# Tuning a nanobody against a bacterial GIY-YIG nuclease family protein

The starting design was a 117-residue nanobody (VHH) modelled against a bacterial protein of the GIY-YIG nuclease family. Every structure and binding outcome described here was computed, and none was measured in an experiment.

Target sequence: MYYVYILQSKKNQSLYIGYTTDIEKRLTEHNSGKSQATRPFRPYELIYYEAFVNMKDAKSREEYLKSGWGRRTINKMLKNYFL

Starting nanobody: EVQLVESGGGLVQPGGSLRLSCVGSGRMDRVNFMGWYRQAPGQEPEFLARIFWNGRTNYADSVKGRFTISRDLAKSTVYLQMDYLKPEDTAVYYCNALEFDSNEEAWGQGTQVTVSS

Here is the predicted structure of the unmutated complex.
Amino acid sequence: MYYVYILQSKKNQSLYIGYTTDIEKRLTEHNSGKSQATRPFRPYELIYYEAFVNMKDAKSREEYLKSGWGRRTINKMLKNYFL
Amino acid sequence: EVQLVESGGGLVQPGGSLRLSCVGSGRMDRVNFMGWYRQAPGQEPEFLARIFWNGRTNYADSVKGRFTISRDLAKSTVYLQMDYLKPEDTAVYYCNALEFDSNEEAWGQGTQVTVSS
């Protein structure tokens, strides 16, 4: 399975969107400081993920969620979380 | 590439008010949040407030109830309304923005706020 995930920083509440085949491993990598982009704003919490059978579908979804329209989608689907 | 320019600083008496402005330009559609920090000489920078892409806000406890962050999306501008100012609010105030995905930060040049009688 191919996963697209959303993390939220506990330090500054910013969102980070990524792609992985192993969510638990990837979250551990972020929180242990192995990613330059997320290192300053650790720790992160997993707040959402989607699973795909096809890698290209997962990659396309990642690109969409990183876009301005994708951010509107995130606000809608996590409406109650952001209250 | 987000560029930020602050304005609205100055001298004000204790108990007074100021409104700071931060005008953004460049790729503003990539901004995760915009916010305000301040730094007095010889002190660590202090977070004050931020406003996220979806309009949610965070405040430092030290300024809750006195400072209000707001925005005008049409003008790409974020404001900090500062009320009931005290001498300890004297500092250089900096606007910042965090870009989505890269987590790159942009900073303004700073604007001086001085609260004294």
């Amino acid at each position: 399975m191919y996963y697209v995930y959303i993390l939220q920083s506990k330090k500054n509440q910013s969102l980070y969107i990524g792609y992985t085949t192993d969510i638990e491993k990837r979250l551990t990598e972020h929180n242990s400081g192995k990613s330059q982009a997320t290192r300053p704003f650790r720790p992160y919490e997993l707040i959402y993920y989607e699973a795909f059978v096809n890698m290209k579908d997962a990659k396309s979804r990642e690109e969409y969620l990183k876009s301005g329209w994708g951010r509107r989608t995130i606000n809608k689907m996590l409406k109650n979380y952001f209250l | 590439e987000v560029q930020l320019v602050e304005s609205g600083g100055g001298l004000v008496q204790p108990g007074g008010s100021l409104r700071l402005s931060c005008v953004g330009s460049g790729r503003m559609d990539r901004v995760n949040f915009m916010g305000w920090y301040r730094q007095a000489p010889g002190q660590e920078p202090e977070f004050l407030a931020r406003i996220f892409w979806n309009g949610r806000t965070n405040y430092a406890d030290s300024v809750k109830g006195r400072f209000t962050i707001s925005r005008d999306l049409a003008k790409s501008t974020v404001y900090l309304q500062m009320d009931y100012l005290k001498p300890e609010d004297t500092a250089v105030y900096y606007c910042n923005a965090l870009e989505f995905d890269s987590n790159e930060e942009a900073w303004g040049q700073g604007t001086q706020v001085t609260v004294s009688s």

Numbering runs sequentially along each chain rather than following an antibody scheme.

All three of the nanobody's CDR loops met the target. In CDR1, N32 lay against the target's strand residue S14 and hydrogen-bonded to the backbone of L15. The binder's F33 rested on N12 and S14, and the backbone of its D29 hydrogen-bonded to the target's helical R71.

In CDR2, R50 and F52 leaned on the target's N12, with F52 also reaching Q13. The binder's W53 sat among L15, R71, I74, N75 and F82, while its N54 hydrogen-bonded to N75 and its R56 lay against F82. In CDR3, L98, N103 and E105 gathered around the target's loop residue F41, F100 rested on R71, and D101 met K66.

Each round made one substitution in the running best.

Round 1. N32Q, in CDR1, rendered the binder far more potent in the prediction. Like asparagine, glutamine touched the target's S14 and hydrogen-bonded to the backbone of L15, but it also packed against L15. The extra methylene probably let the side chain cover more of the strand without giving up the bond. Although the binder's W53 lost contact with the target's F82, this variant became the running best.

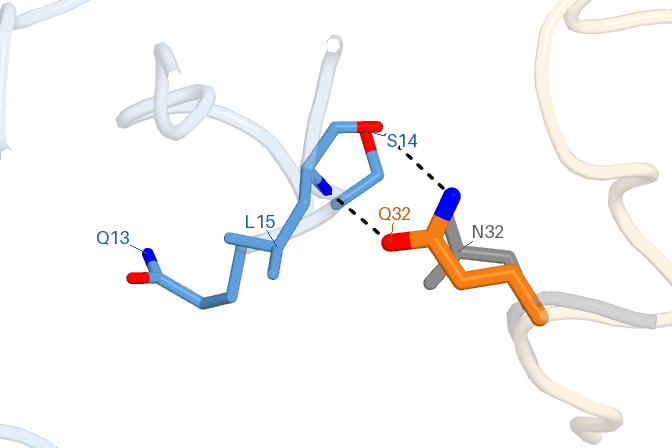
N32Q beside the target's Q13, S14 and L15, with the old side chain in gray, the new one in orange and target residues in blue. Only one of the repeated predictions is pictured each time, with dashes for its possible hydrogen bonds; some don't hold up in repeat predictions, and the text doesn't count them.

Round 2. With R56K in CDR2, predicted engagement of the target waned. In the running best, arginine both hydrogen-bonded to the backbone of the target's F82 and lay against that residue. Lysine kept only the bond, and a new salt bridge between the binder's D101 and the target's K66 did not make up the difference. Arginine's broad, flat tip may suit an aromatic neighbor better than lysine's small amine, and R56 stayed.

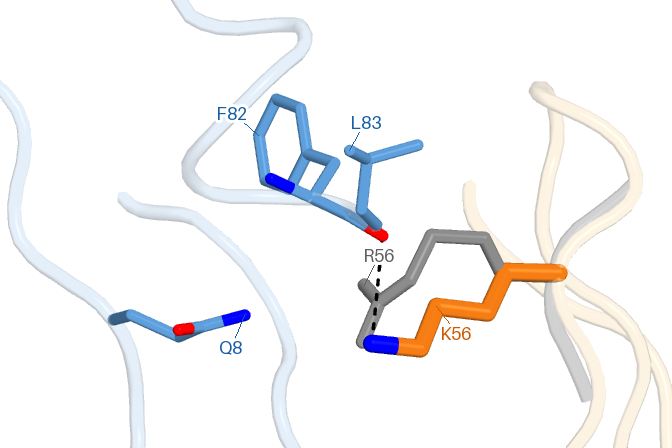
R56K with the target's Q8, F82 and L83.

Round 3. What F33Y in CDR1 did to modelled binding, relative to the running best, was reduce it sharply. Phenylalanine had packed against the target's N12 and S14, whereas tyrosine only hydrogen-bonded to N12. The salt bridge from the binder's D101 to K66 appeared again. Accommodating the hydroxyl seems to have cost the ring its close fit, so F33 was kept.

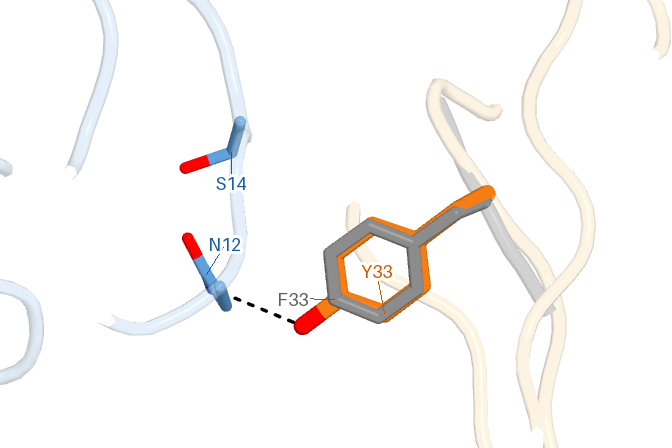
F33Y near the target's N12 and S14.

Round 4. Next came F33D at the same position, and it badly hurt predicted binding. No reliable bound arrangement emerged, so there were no new contacts to inspect. A short, charged side chain presumably could not replace the nonpolar surface that phenylalanine laid over the target's N12 and S14. The substitution was dropped.

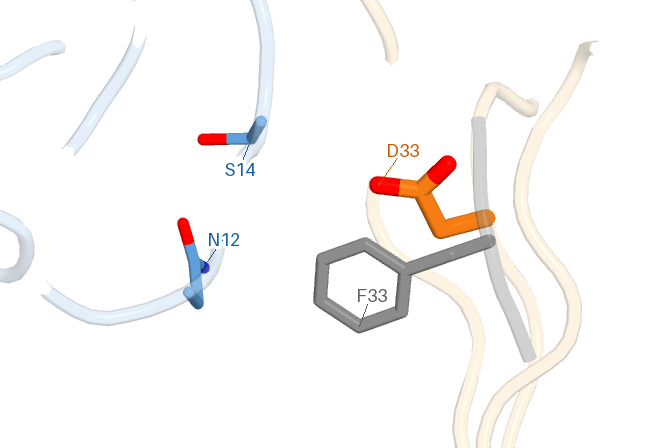
F33D alongside the target's N12 and S14.

Round 5. With F100D in CDR3, the binder was expected to hold the target much more loosely. Phenylalanine had rested on the target's R71, and the aspartate variant could not be placed with confidence. An acid near arginine and lysine looks attractive on paper, but the result suggests that charge was no replacement for a ring against R71. F100 was retained.

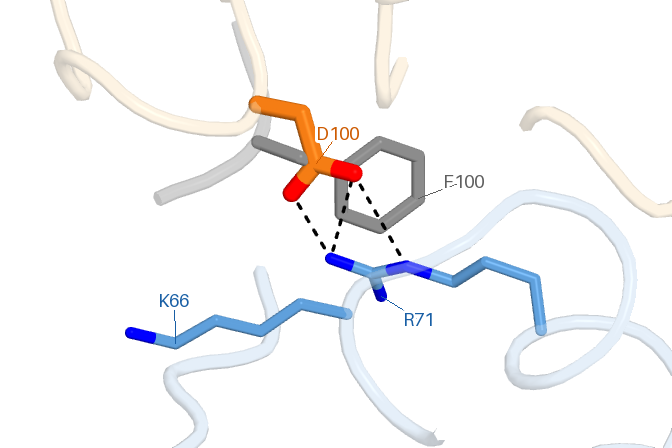
F100D with the target's K66 and R71.

Round 6. N58R, in CDR2, seemed to matter little for computed binding. Asparagine had only grazed the target's N12 and Q13. The longer arginine packed against Q13, and the binder's W53 regained its contact with F82. These additions brought no clear benefit, perhaps because position 58 lay at the rim of the interface, and the running best kept N58.

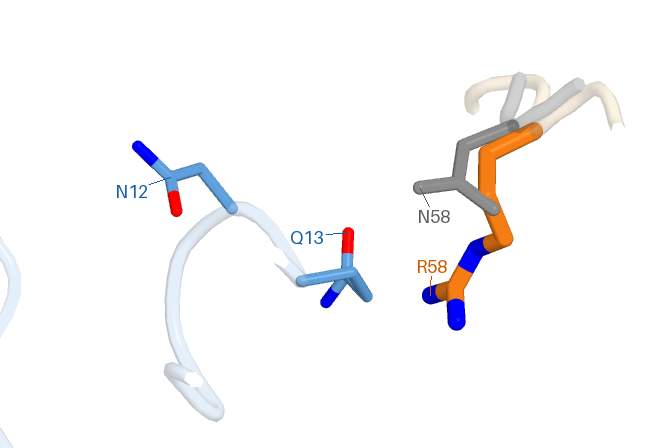
N58R next to the target's N12 and Q13.

Round 7. F33L, back in CDR1, left the binder less potent in the model. Leucine held on to the target's S14 but not N12, and the binder's Q32 stopped packing against L15. The return of W53's contact with F82 and of D101's salt bridge to K66 did not compensate. Leucine cost less than tyrosine or aspartate, which suggests that the position wanted a nonpolar side chain, ideally with phenylalanine's reach. F33 remained.

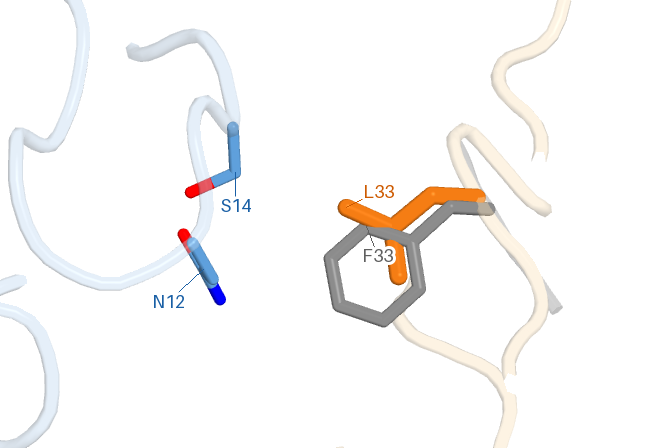
F33L and the target's N12 and S14.

Round 8. Predicted engagement by the N103L variant, altered in CDR3, persisted about unchanged. Asparagine had hydrogen-bonded to the target's Y44 and the backbone of A37 while packing against A37 and F41. Leucine gave up those bonds and nestled against Y16, T38 and F41. Elsewhere, the binder's W53 gained contact with F82 and its Q32 lost packing on L15. Nonpolar contact apparently traded evenly for hydrogen bonding, and N103 stayed.

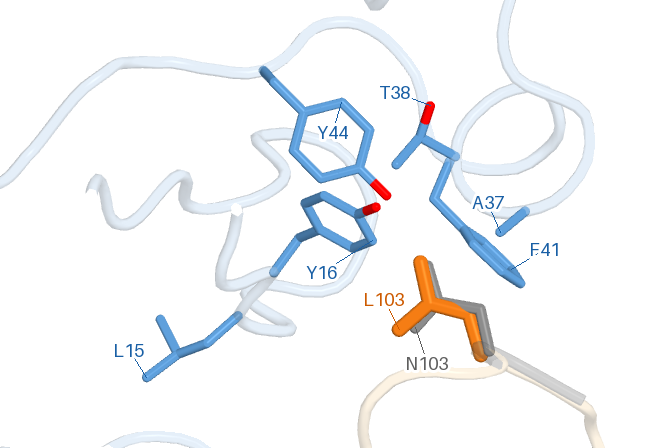
N103L among the target's L15, Y16, A37, T38, F41 and Y44.

Round 9. The effect of R50F in CDR2 was a steep drop in predicted binding. Arginine had lain against N12 in a target loop, and with phenylalanine there was no trustworthy model of the complex. A rigid ring may fit poorly where a flexible, polar side chain had met that loop, though the cause could not be seen. R50 was kept.

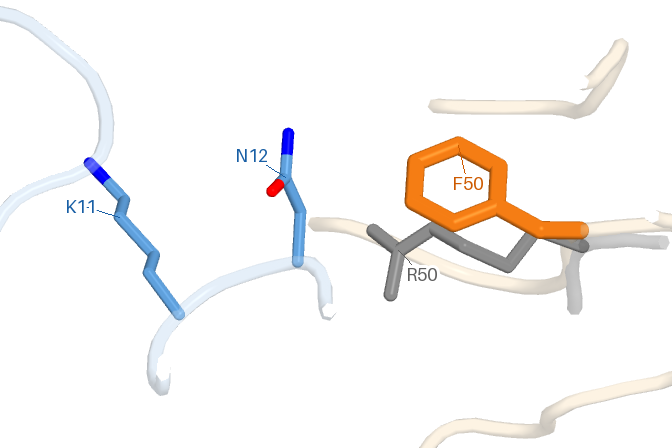
R50F by the target's K11 and N12.

Round 10. Then there was S102A in CDR3, which hurt modelled binding severely. Serine had only brushed the target's A37, and alanine just brushed A37 and F41, so its own contacts explain little. However, the binder's N103 lost its bond to the A37 backbone and its packing on F41, and Q32 lost its packing on L15. The serine hydroxyl may have helped hold CDR3 in shape. The substitution was set aside.

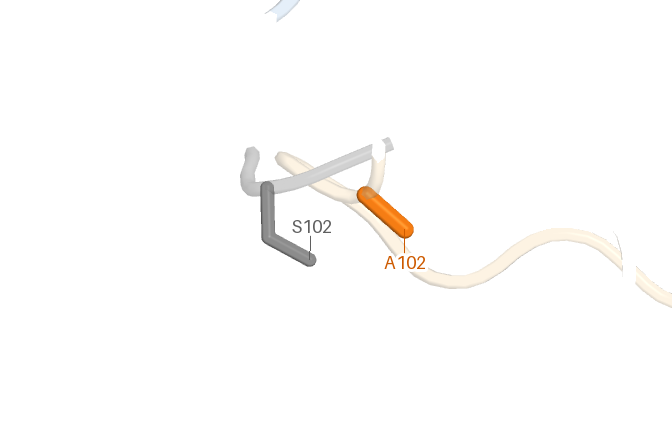
S102A, with no target residue close enough to be drawn.

Round 11. Once N103G was placed in CDR3, the binder was predicted to bind more loosely. Asparagine's hydrogen bonds to the target's A37 and Y44 vanished along with its packing, and glycine merely skimmed Q36, A37, P40 and F41. Taken with the leucine result, this suggests that the site needed filling, whether by a polar or a nonpolar side chain. N103 was retained.

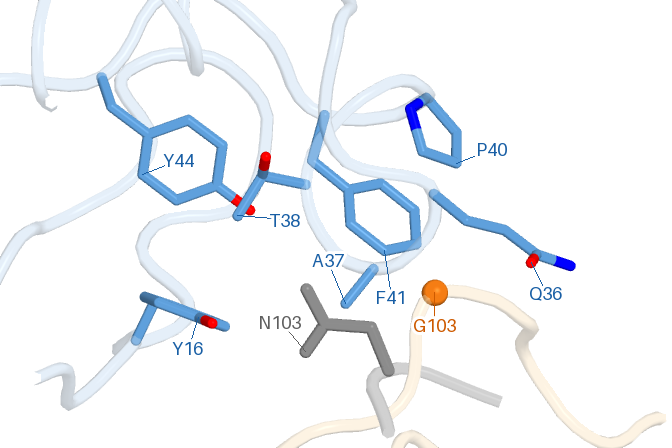
N103G amid the target's Y16, Q36, A37, T38, P40, F41 and Y44.

Round 12. F100Y, also in CDR3, appeared to hurt computed binding greatly. Tyrosine kept phenylalanine's contact with the target's R71 and added K66, while the binder's D101 formed its salt bridge to K66. These contacts do not explain the loss. One possibility is that the hydroxyl was poorly accommodated at the ring's tip. The running best did not change.

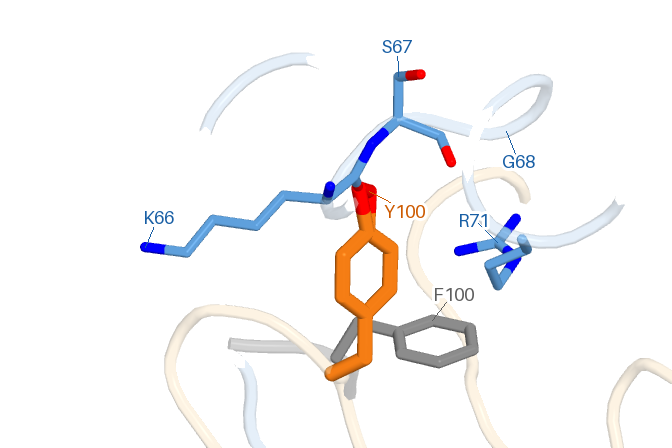
F100Y near the target's K66, S67, G68 and R71.

Round 13. L98F, in CDR3, made the binder more potent by prediction. Leucine had packed against the target's F41, and phenylalanine kept that contact while also reaching S14. The larger ring probably filled space between the target's loop and strand, and it offered F41 an aromatic partner. The new running best carried N32Q and L98F.

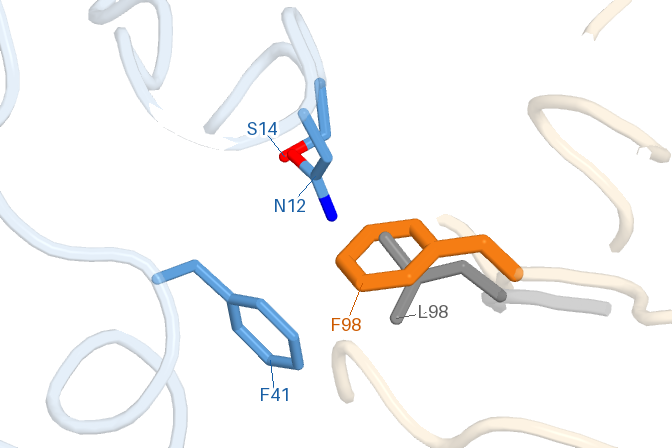
L98F with the target's N12, S14 and F41.

Round 14. With Q32T in CDR1, expected engagement of the target fell away sharply. Glutamine had packed against the target's S14 and L15 and bonded to the L15 backbone, but the threonine variant yielded no dependable complex. Both asparagine and glutamine had made that bond with an amide side chain, and short, branched threonine probably could not reach as they did. Q32 stayed.

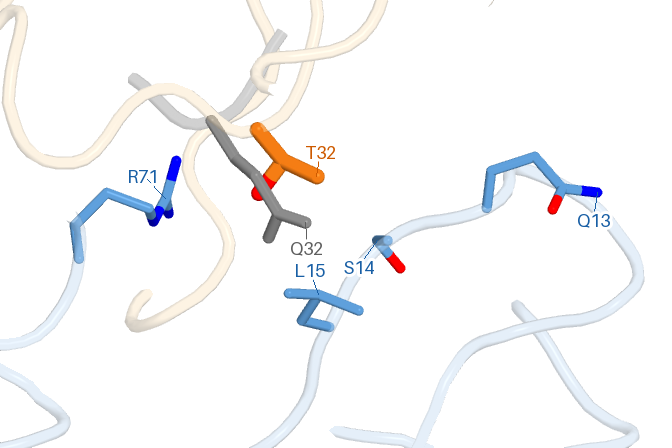
Q32T beside the target's Q13, S14, L15 and R71.

Round 15. What F100Q in CDR3 did to predicted binding was weaken it greatly. Glutamine gave up phenylalanine's hold on the target's R71 and instead touched K66 and hydrogen-bonded to its backbone. The binder's R30 gained a bond to that backbone too, the backbone of V31 bonded to R71, and F33 picked up S14. Meanwhile, its Q32 lost packing on S14, D101 on K66, and N103 on F41. The new hydrogen bonds apparently could not repay the lost packing, so F100 remained.

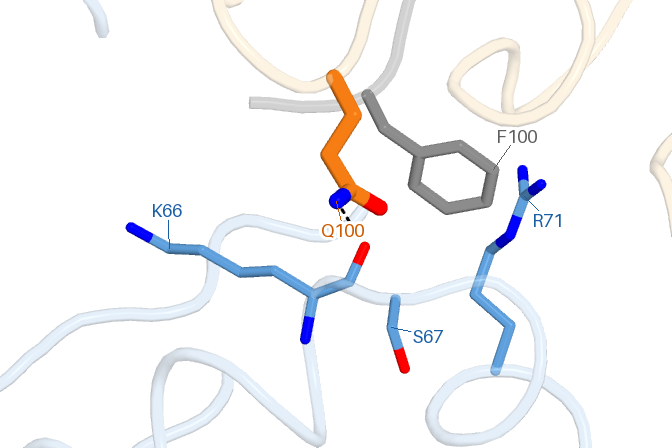
F100Q with the target's K66, S67 and R71.

Round 16. Now consider F100W at the same position, which helped modelled binding. Tryptophan preserved the contact with the target's R71 and extended to L15. Its broad, mostly nonpolar ring system plausibly bridged helix and strand, whereas tyrosine and glutamine had carried polar tips toward K66. The substitution joined the running best.

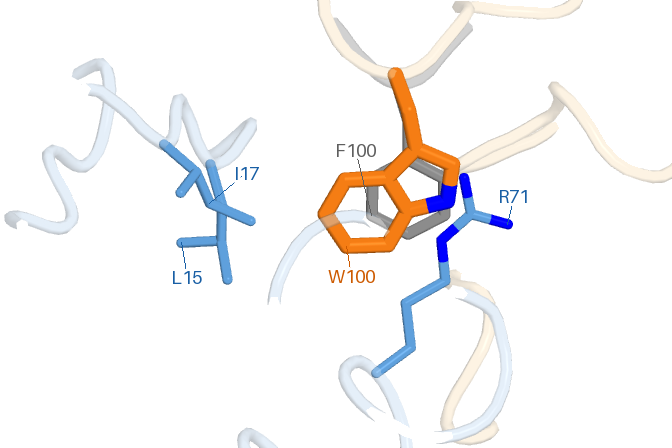
F100W against the target's L15, I17 and R71.

The best design overall combined N32Q, L98F and F100W. It was predicted to bind far better than the starting nanobody, and its interface was modelled with confidence.

Final nanobody: EVQLVESGGGLVQPGGSLRLSCVGSGRMDRVQFMGWYRQAPGQEPEFLARIFWNGRTNYADSVKGRFTISRDLAKSTVYLQMDYLKPEDTAVYYCNAFEWDSNEEAWGQGTQVTVSS

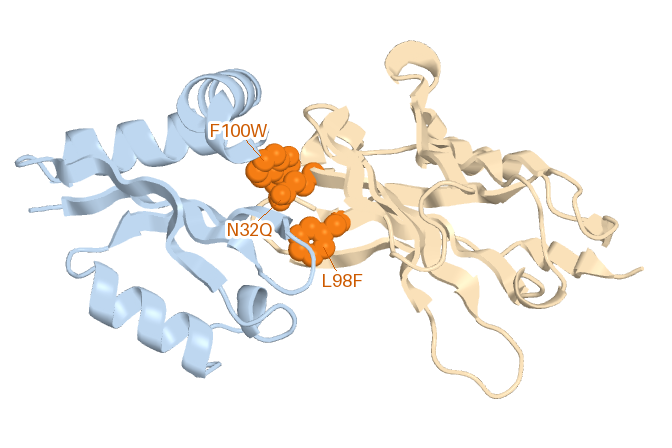
The whole final complex, with the target in pale blue, the binder in pale orange and the side chains that differ from the start as orange spheres.

For this target, the predictions favor fuller coverage of the strand at S14 and L15 while keeping hold of F41 and R71. On the binder, that means glutamine at 32 to pack against the strand and bond to its backbone, phenylalanine at 98 to span S14 and F41, and tryptophan at 100 to span L15 and R71.

Around that core, they favor keeping the binder's F33 and R50 against the target's N12, R56 against F82, and S102 despite its slight contact. Position 103 appears to need a side chain that fills the space by F41, with asparagine and leucine about equal, while 58 tolerated either asparagine or arginine. The binder's D29, F52, W53, N54, D101 and E105 also met the target but were never varied.

The predictions argue against shortening the side chain at 32, removing it at 103, or putting a ring at 50. They also disfavor polar tips or acids at 33 and 100, even where a new hydrogen bond or salt bridge comes with the change.